The target was CtsR from Peptoniphilus, a transcriptional repressor, or possibly one domain of it.

Target sequence: MAKISNNIEEFLLQLLEEEEGSLEIQRSIIAKKFDCAPSQINYVLTTRFTPFKGFYVESRRGGGGFIRITKLTITEYGRKRENLFNEIGDSITLEKAHDIVEALYEMGKIDDDEKNLILVSISNRSLNKIREGKNEVRADILKNMIVYVLGGKEK

Starting binder, a 74-residue minibinder: SSFMSEEEKKRALRILYISIIKLYLLFIDVEDALREAERRGASKEEIDSLKRKLDEIDKIIKALKKEQAEVQRQ

Predicted starting complex, target first:
Amino acid sequence: MAKISNNIEEFLLQLLEEEEGSLEIQRSIIAKKFDCAPSQINYVLTTRFTPFKGFYVESRRGGGGFIRITKLTITEYGRKRENLFNEIGDSITLEKAHDIVEALYEMGKIDDDEKNLILVSISNRSLNKIREGKNEVRADILKNMIVYVLGGKEK
Amino acid sequence: SSFMSEEEKKRALRILYISIIKLYLLFIDVEDALREAERRGASKEEIDSLKRKLDEIDKIIKALKKEQAEVQRQ
């Protein structure tokens, strides 16, 4: 099971490189080459070719059964999101966290109520029971909230 | 080079920090707009305009990061 998935992934990655980042292929070609079920192909597409990993997958229903995989410009997209998280770091003071939350508000990412709830949630009073690693917990909470705010409701 | 008081240095670093955060958020917004434009098949002119905006924002971020490092060294 895992070996077939890895082999399908490697095949598609090789074709993507040969096609300079954009690939169209019929599911039937993949299924025949690897003697696998459509569910195995869908598993690979949904777990290995995600926007988070730098890919966009389109499916066309109907008699063709095409899939289209586009390699995103992951370096710039992922780098800026990574850079934002690096400004938070593994540990953050309340003062710096407040500046980030204020920036989210000023850029229209959160409203007044959301801003206040985030600030209360990461405040020293709310984290009072944490004897070590308070600033590390604050950083983790803030990162998770930013993931949610920037469009990742399930993350 | 210019040397700052501790209060001026602290204020400058805070302003740079906030500006860099806002520019990362702006970059992400414009990149999302580019992806939406590509998905709906927007004109080459619109897509190229969005790409130019991304390049411009990235250049400003790099300049501010350089200034941030210079202020930190003082």
């Amino acid at each position: 099971m895992a070996k077939i998935s890895n082999n399908i992934e490697e095949f598609l990655l090789q074709l993507l490189e040969e096609e300079e980042g954009s690939l169209e292929i019929q599911r039937s070609i993949i299924a025949k080459k690897f003697d696998c079920a459509p569910s195995q192909i869908n598993y690979v597409l949904t777990t290995r070719f995600t926007p988070f990993k730098g890919f966009y997958v389109e499916s066309r229903r109907g008699g063709g059964g095409f899939i289209r995989i586009t390699k995103l410009t992951i370096t710039e997209y992922g780098r800026k999101r990574e850079n934002l998280f690096n400004e938070i770091g593994d540990s953050i003071t309340l003062e710096k966290a407040h500046d980030i939350v204020e920036a989210l508000y000023e850029m229209g990412k959160i409203d007044d109520d959301e801003k206040n709830l985030i600030l209360v949630s990461i405040s020293n009073r709310s984290l009072n029971k944490i004897r070590e690693g308070k600033n590390e917990v604050r950083a983790d909470i803030l990162k998770n909230m930013i993931v949610y705010v920037l469009g990742g409701k399930e993350k | 080079s210019s040397f700052m008081s501790e209060e001026e240095k602290k204020r400058a670093l805070r302003i740079l920090y906030i500006s860099i955060i806002k520019l990362y958020l702006l970059f992400i917004d414009v990149e999302d707009a580019l992806r939406e434009a590509e998905r709906r098949g927007a004109s080459k002119e619109e897509i190229d305009s969005l790409k130019r905006k991304l390049d411009e924002i990235d250049k400003i971020i790099k300049a501010l990061k350089k200034e941030q490092a210079e202020v930190q060294r003082q």

The site was mostly helical, with nonpolar Leu84, Ile100, Ala103, Leu104 and Met107 among charged Lys80, Arg81, Glu87, Asp99, Glu106 and Lys109. All structures and binding effects here were predicted by computation, not measured.

## Candidate 1

Y17M and E31P, in binder helix 1, were together predicted to be neutral. Met17 gave up the tyrosine's hydrogen bond to the target's Glu87 backbone but lay against Lys96, Asp99 and Ile100. Pro31 lost the glutamate's hold on target Tyr77. New packing elsewhere may have compensated. The baseline stayed unchanged.

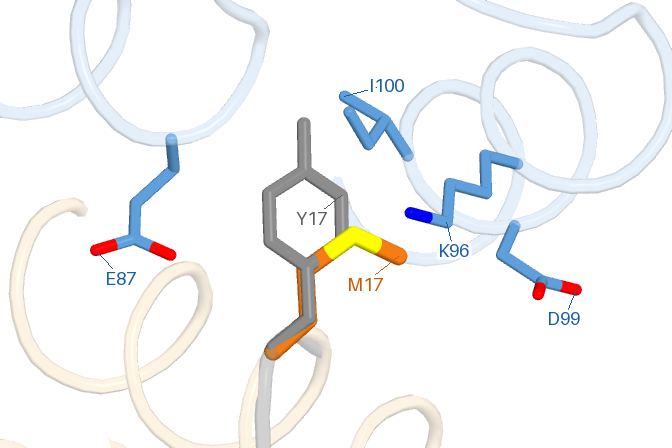
Y17M near target Glu87, Lys96, Asp99 and Ile100, old binder overlaid on the new pose, with the old side chain gray, the new orange and target residues blue. In every panel, a dashed line is a polar contact in that particular model; a bond that most other predictions lack is treated as absent in the text.

## Candidate 2

The helix 1 swap I21Y was also predicted to be neutral and was not kept. Tyrosine retained isoleucine's contacts with target Leu84 and Glu87, reached Ile100 and hydrogen-bonded to the Leu84 backbone. The larger ring apparently fitted without offering an advantage.

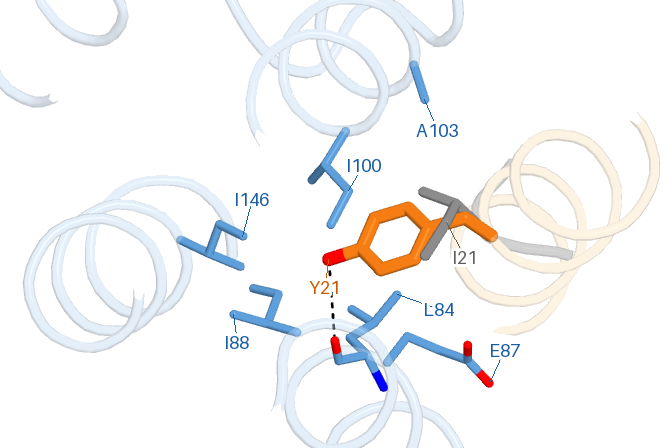
I21Y among target Leu84, Glu87, Ile100 and Ala103.

## Candidate 3

Pairing K22F with L26I in helix 1 was predicted to be deleterious. Phe22 still rested on target Ala103 and Met107 but could not form lysine's salt bridge to Glu106, a plausible cause. Position 26 only grazed Met107 before and after.

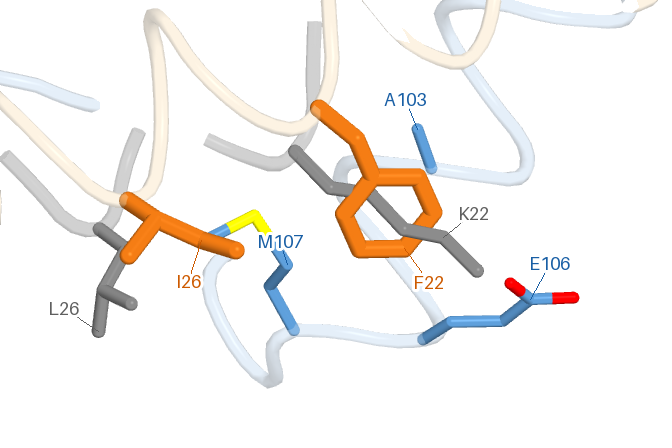
K22F and L26I beside target Ala103, Glu106 and Met107.

## Candidate 4

K22E in helix 1 and K65A in helix 2 were predicted to be strongly deleterious, leaving no reliable pose. The binder's lysines had formed salt bridges with target Glu106 and Glu87, respectively. Both bridges were removed, and Glu22 may also have repelled Glu106.

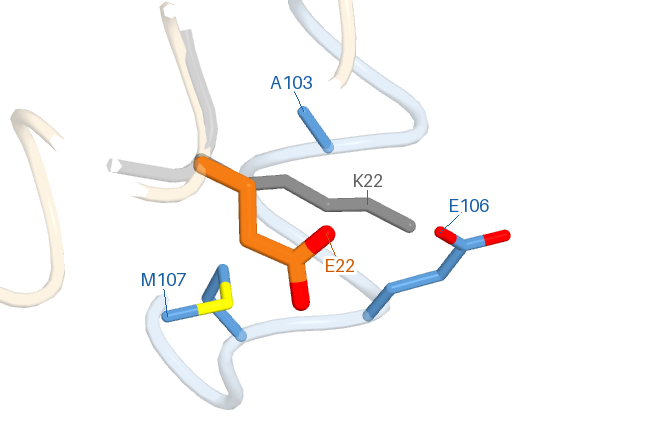
K22E overlaid on the earlier pose, near target Ala103, Glu106 and Met107.

## Candidate 5

For K22Y with Y24I, both in helix 1, the predicted effect was strongly deleterious. The binder could not be placed with confidence. Besides removing the charge facing target Glu106, the swaps took away a ring that had spanned Lys80, Asn83, Leu84 and Glu87. Either loss could have mattered.

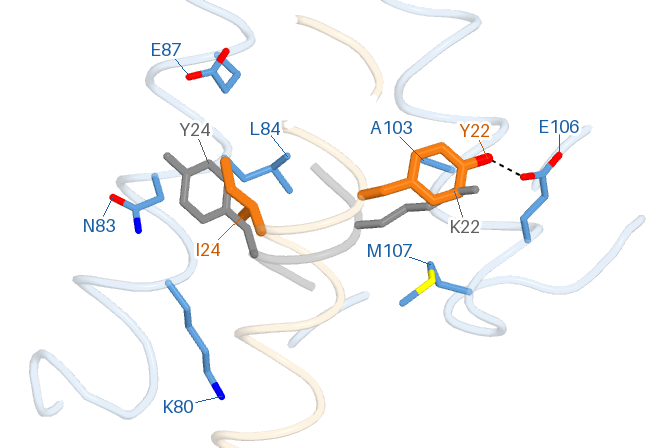
Y24I and K22Y with target Lys80, Leu84, Glu87, Glu106 and Met107.

## Candidate 6

I28Q in helix 1 plus K65E in helix 2 was predicted to be deleterious. Ile28 had packed against target Arg81, whereas the more polar glutamine leaned on Lys80. Glu65 lost lysine's bridge to Glu87, and binder Tyr17 lost its hydrogen bond to that residue's backbone.

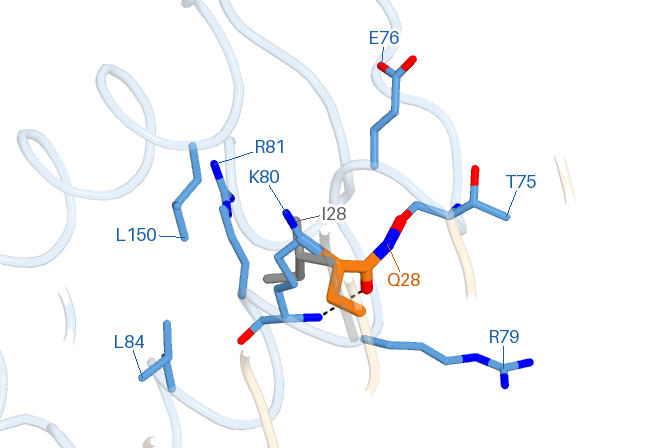
I28Q near target Lys80, Arg81 and Leu84.

## Candidate 7

Y17L in helix 1, combined with K65E, was predicted to be beneficial and gave a new baseline. Leu17 kept the packing on target Glu87 and Lys96, without the hydrogen bond or Ile100 contact. Glu65 merely brushed Asn83, while binder Leu25 gained Lys109. These contacts did not explain the improvement, but they showed that the bridge to Glu87 was dispensable here and cast suspicion on I28Q in candidate 6.

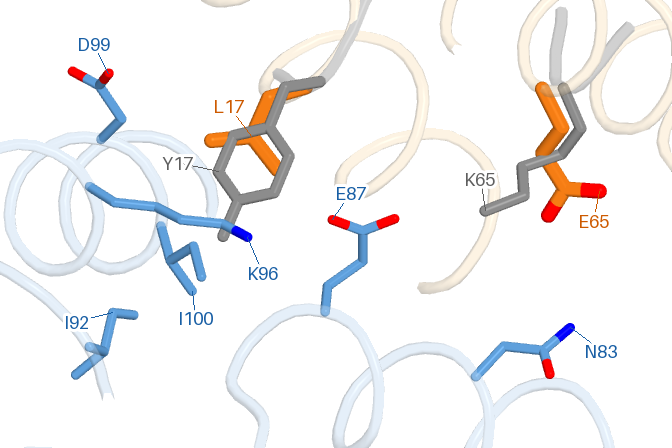
Y17L and K65E near target Asn83, Glu87, Lys96 and Ile100.

## Candidate 8

The helix 1 swaps K22N and D29A were predicted to be strongly deleterious. No dependable pose emerged. The uncharged replacements could not sustain the salt bridges to target Glu106 and Lys109, which may have helped position the helix.

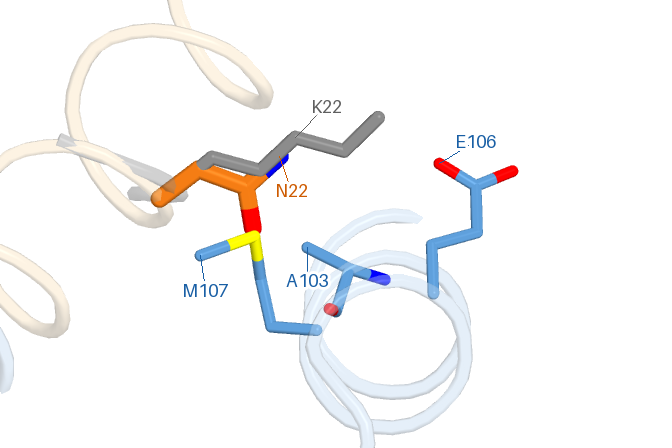
K22N overlaid on the earlier pose, beside target Ala103, Glu106 and Met107.

## Candidate 9

A deleterious effect was predicted for L26T in helix 1 with E65D in helix 2. Thr26, like leucine, only skimmed target Met107. Position 65 moved from brushing Asn83 to lying near Glu87, suggesting repulsion between the acids. Both replacements also generally favor helices less.

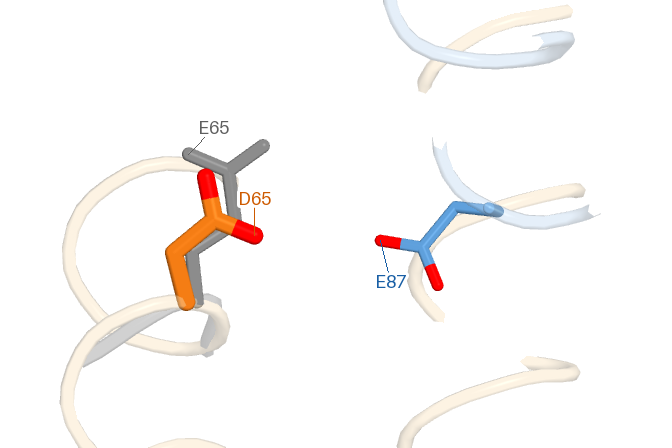
E65D near target Glu87, old binder overlaid on the new pose.

## Candidate 10

On its own, R35F in helix 1 was predicted to be beneficial, and it joined the baseline. Arginine had made no persistent contact, while phenylalanine settled against target Leu72 and Tyr77. The ring probably helped by extending nonpolar packing at the site's edge.

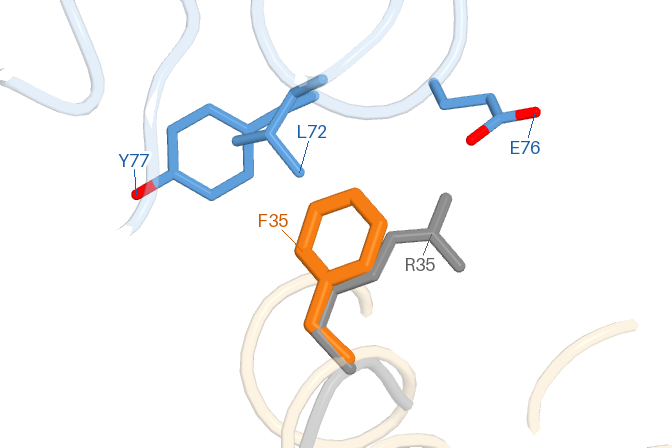
R35F with target Leu72, Glu76 and Tyr77, old binder overlaid on the new pose.

## Candidate 11

K22H and R39F, both in helix 1, were predicted to be deleterious. His22 stayed on target Ala103 and Met107, but the salt bridge to Glu106 became a hydrogen bond, perhaps a poor substitute from a mostly uncharged side chain. Phe39, like arginine, hardly reached Tyr56 and Glu58.

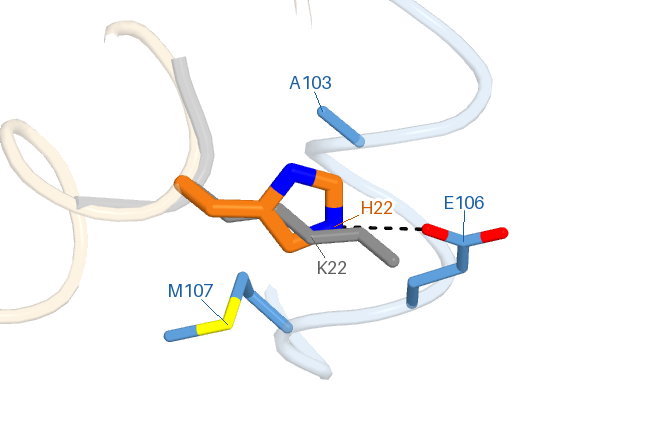
K22H beside target Ala103, Glu106 and Met107.

## Candidate 12

Combining R39K in helix 1 with E65V in helix 2 was predicted to be deleterious. Position 39 lost its faint contact with target Tyr56 and Glu58, as did position 65 with Asn83. Such small losses explained little, though valine's low helix propensity may have contributed.

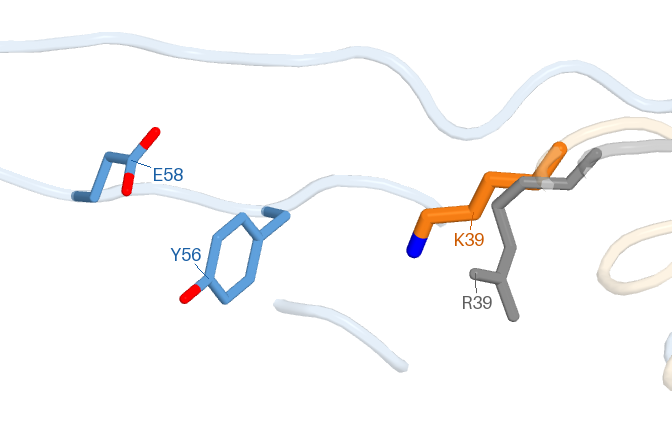
R39K near target Tyr56 and Glu58.

## Candidate 13

D32I in helix 1 and I61K in helix 2 were predicted to be strongly deleterious. In the baseline, Asp32 hydrogen-bonded to target Tyr77 and formed a salt bridge with Arg81; isoleucine touched Pro51 instead. Ile61 had packed against target Lys80, where lysine now brought a like charge. Both swaps seemed ill-suited to this basic patch.

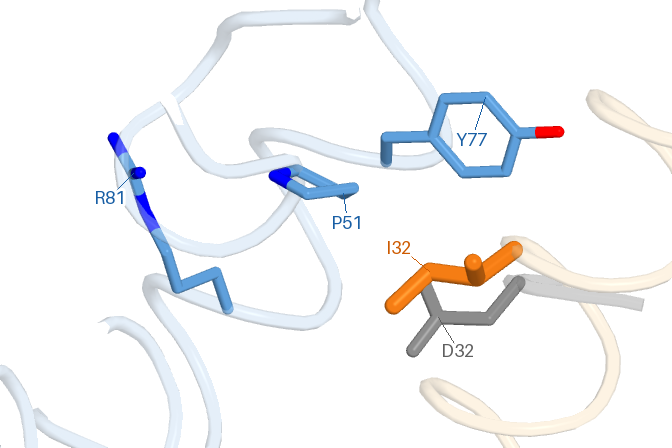
D32I with target Pro51, Tyr77 and Arg81.

## Candidate 14

In helix 2, K53I with K62S was predicted to be beneficial, and both were carried forward. Neither position engaged the target consistently, before or after, so contacts offered no explanation. An effect on the binder's own fold or net charge was possible.

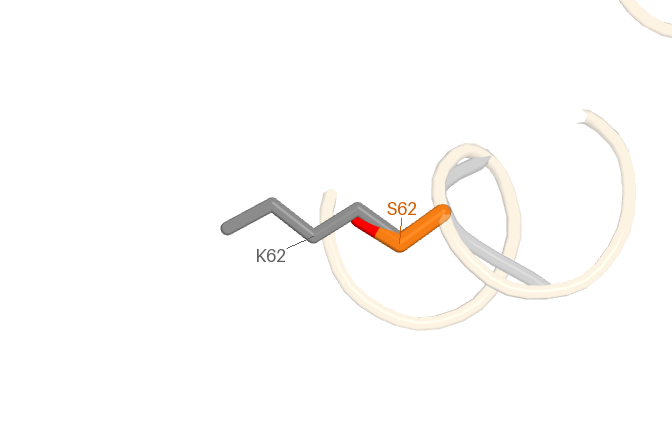
K62S, old binder overlaid on the new pose, with no target residue close enough to draw.

## Candidate 15

The helix 2 pair I60E and Q68R was predicted to be deleterious. Arg68 turned glutamine's glancing contact with target Glu87 into a salt bridge, while position 60 remained off the interface. Replacing its isoleucine with an acid may have disturbed the binder's own packing.

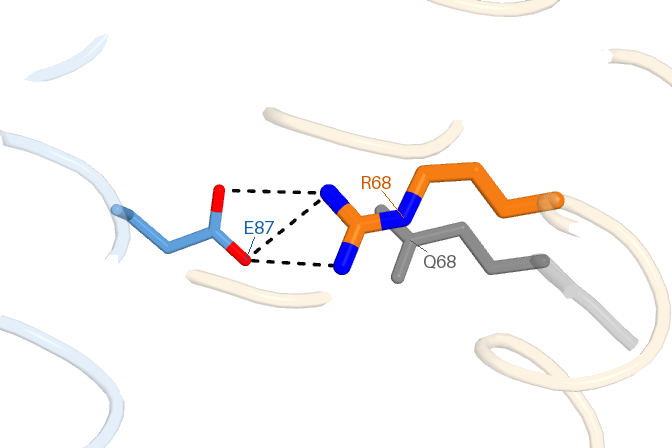
Q68R beside target Glu87.

## Candidate 16

Together, I28Q and F35N in helix 1 were predicted to be strongly deleterious. Ile28 had rested on target Lys80 and Arg81, but glutamine only grazed Tyr77 and Lys80. Phe35, by now lying on Pro51, gave way to an asparagine with no lasting contact. The pose shifted, separating binder Leu25 from Leu150 and binder Asp32 from Arg81. Both nonpolar side chains may have served as anchors.

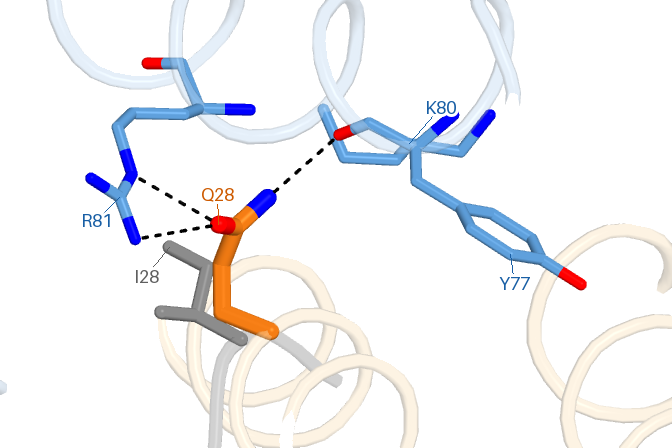
I28Q near target Tyr77, Lys80 and Arg81.

## What the predictions favored

Candidate 14 was the best design, carrying Y17L, R35F, K53I, K62S and K65E. It was predicted to be far better than the start, with a confidently modelled interface.

Final sequence: SSFMSEEEKKRALRILLISIIKLYLLFIDVEDALFEAERRGASKEEIDSLKRILDEIDKIISALEKEQAEVQRQ

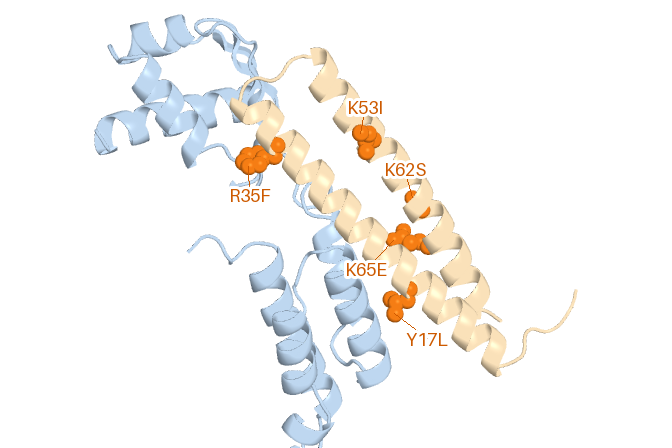
The final complex, target pale blue and binder pale orange, with side chains that differ from the start as orange spheres.

The predictions favored nonpolar packing along binder helix 1: Leu17 on target Glu87 and Lys96, Ile21 on Leu84 and Ala103, Tyr24 on Lys80 and Leu84, Leu25 on Leu104, Met107 and Leu150, and Ile28 on Lys80 and Arg81. Position 21 also tolerated tyrosine. An aromatic ring at binder position 35, near target Pro51 or Tyr77, was the only gain traced to a single swap.

Complementary charges surrounded this packing. Binder Arg14 and Lys22 met target Asp99 and Glu106, while binder Asp29, Asp32 and Asp58 met Lys109, Arg81 and Lys80. Every candidate replacing Lys22 fared worse, although each carried another swap.

With the same caution about paired swaps, the predictions argued against polar replacements for binder Ile28 and Phe35, removing the acids at positions 29 and 32, and crowding target Lys80 or Glu87 with like charges. An added hydrogen bond or salt bridge did not by itself ensure better predicted binding.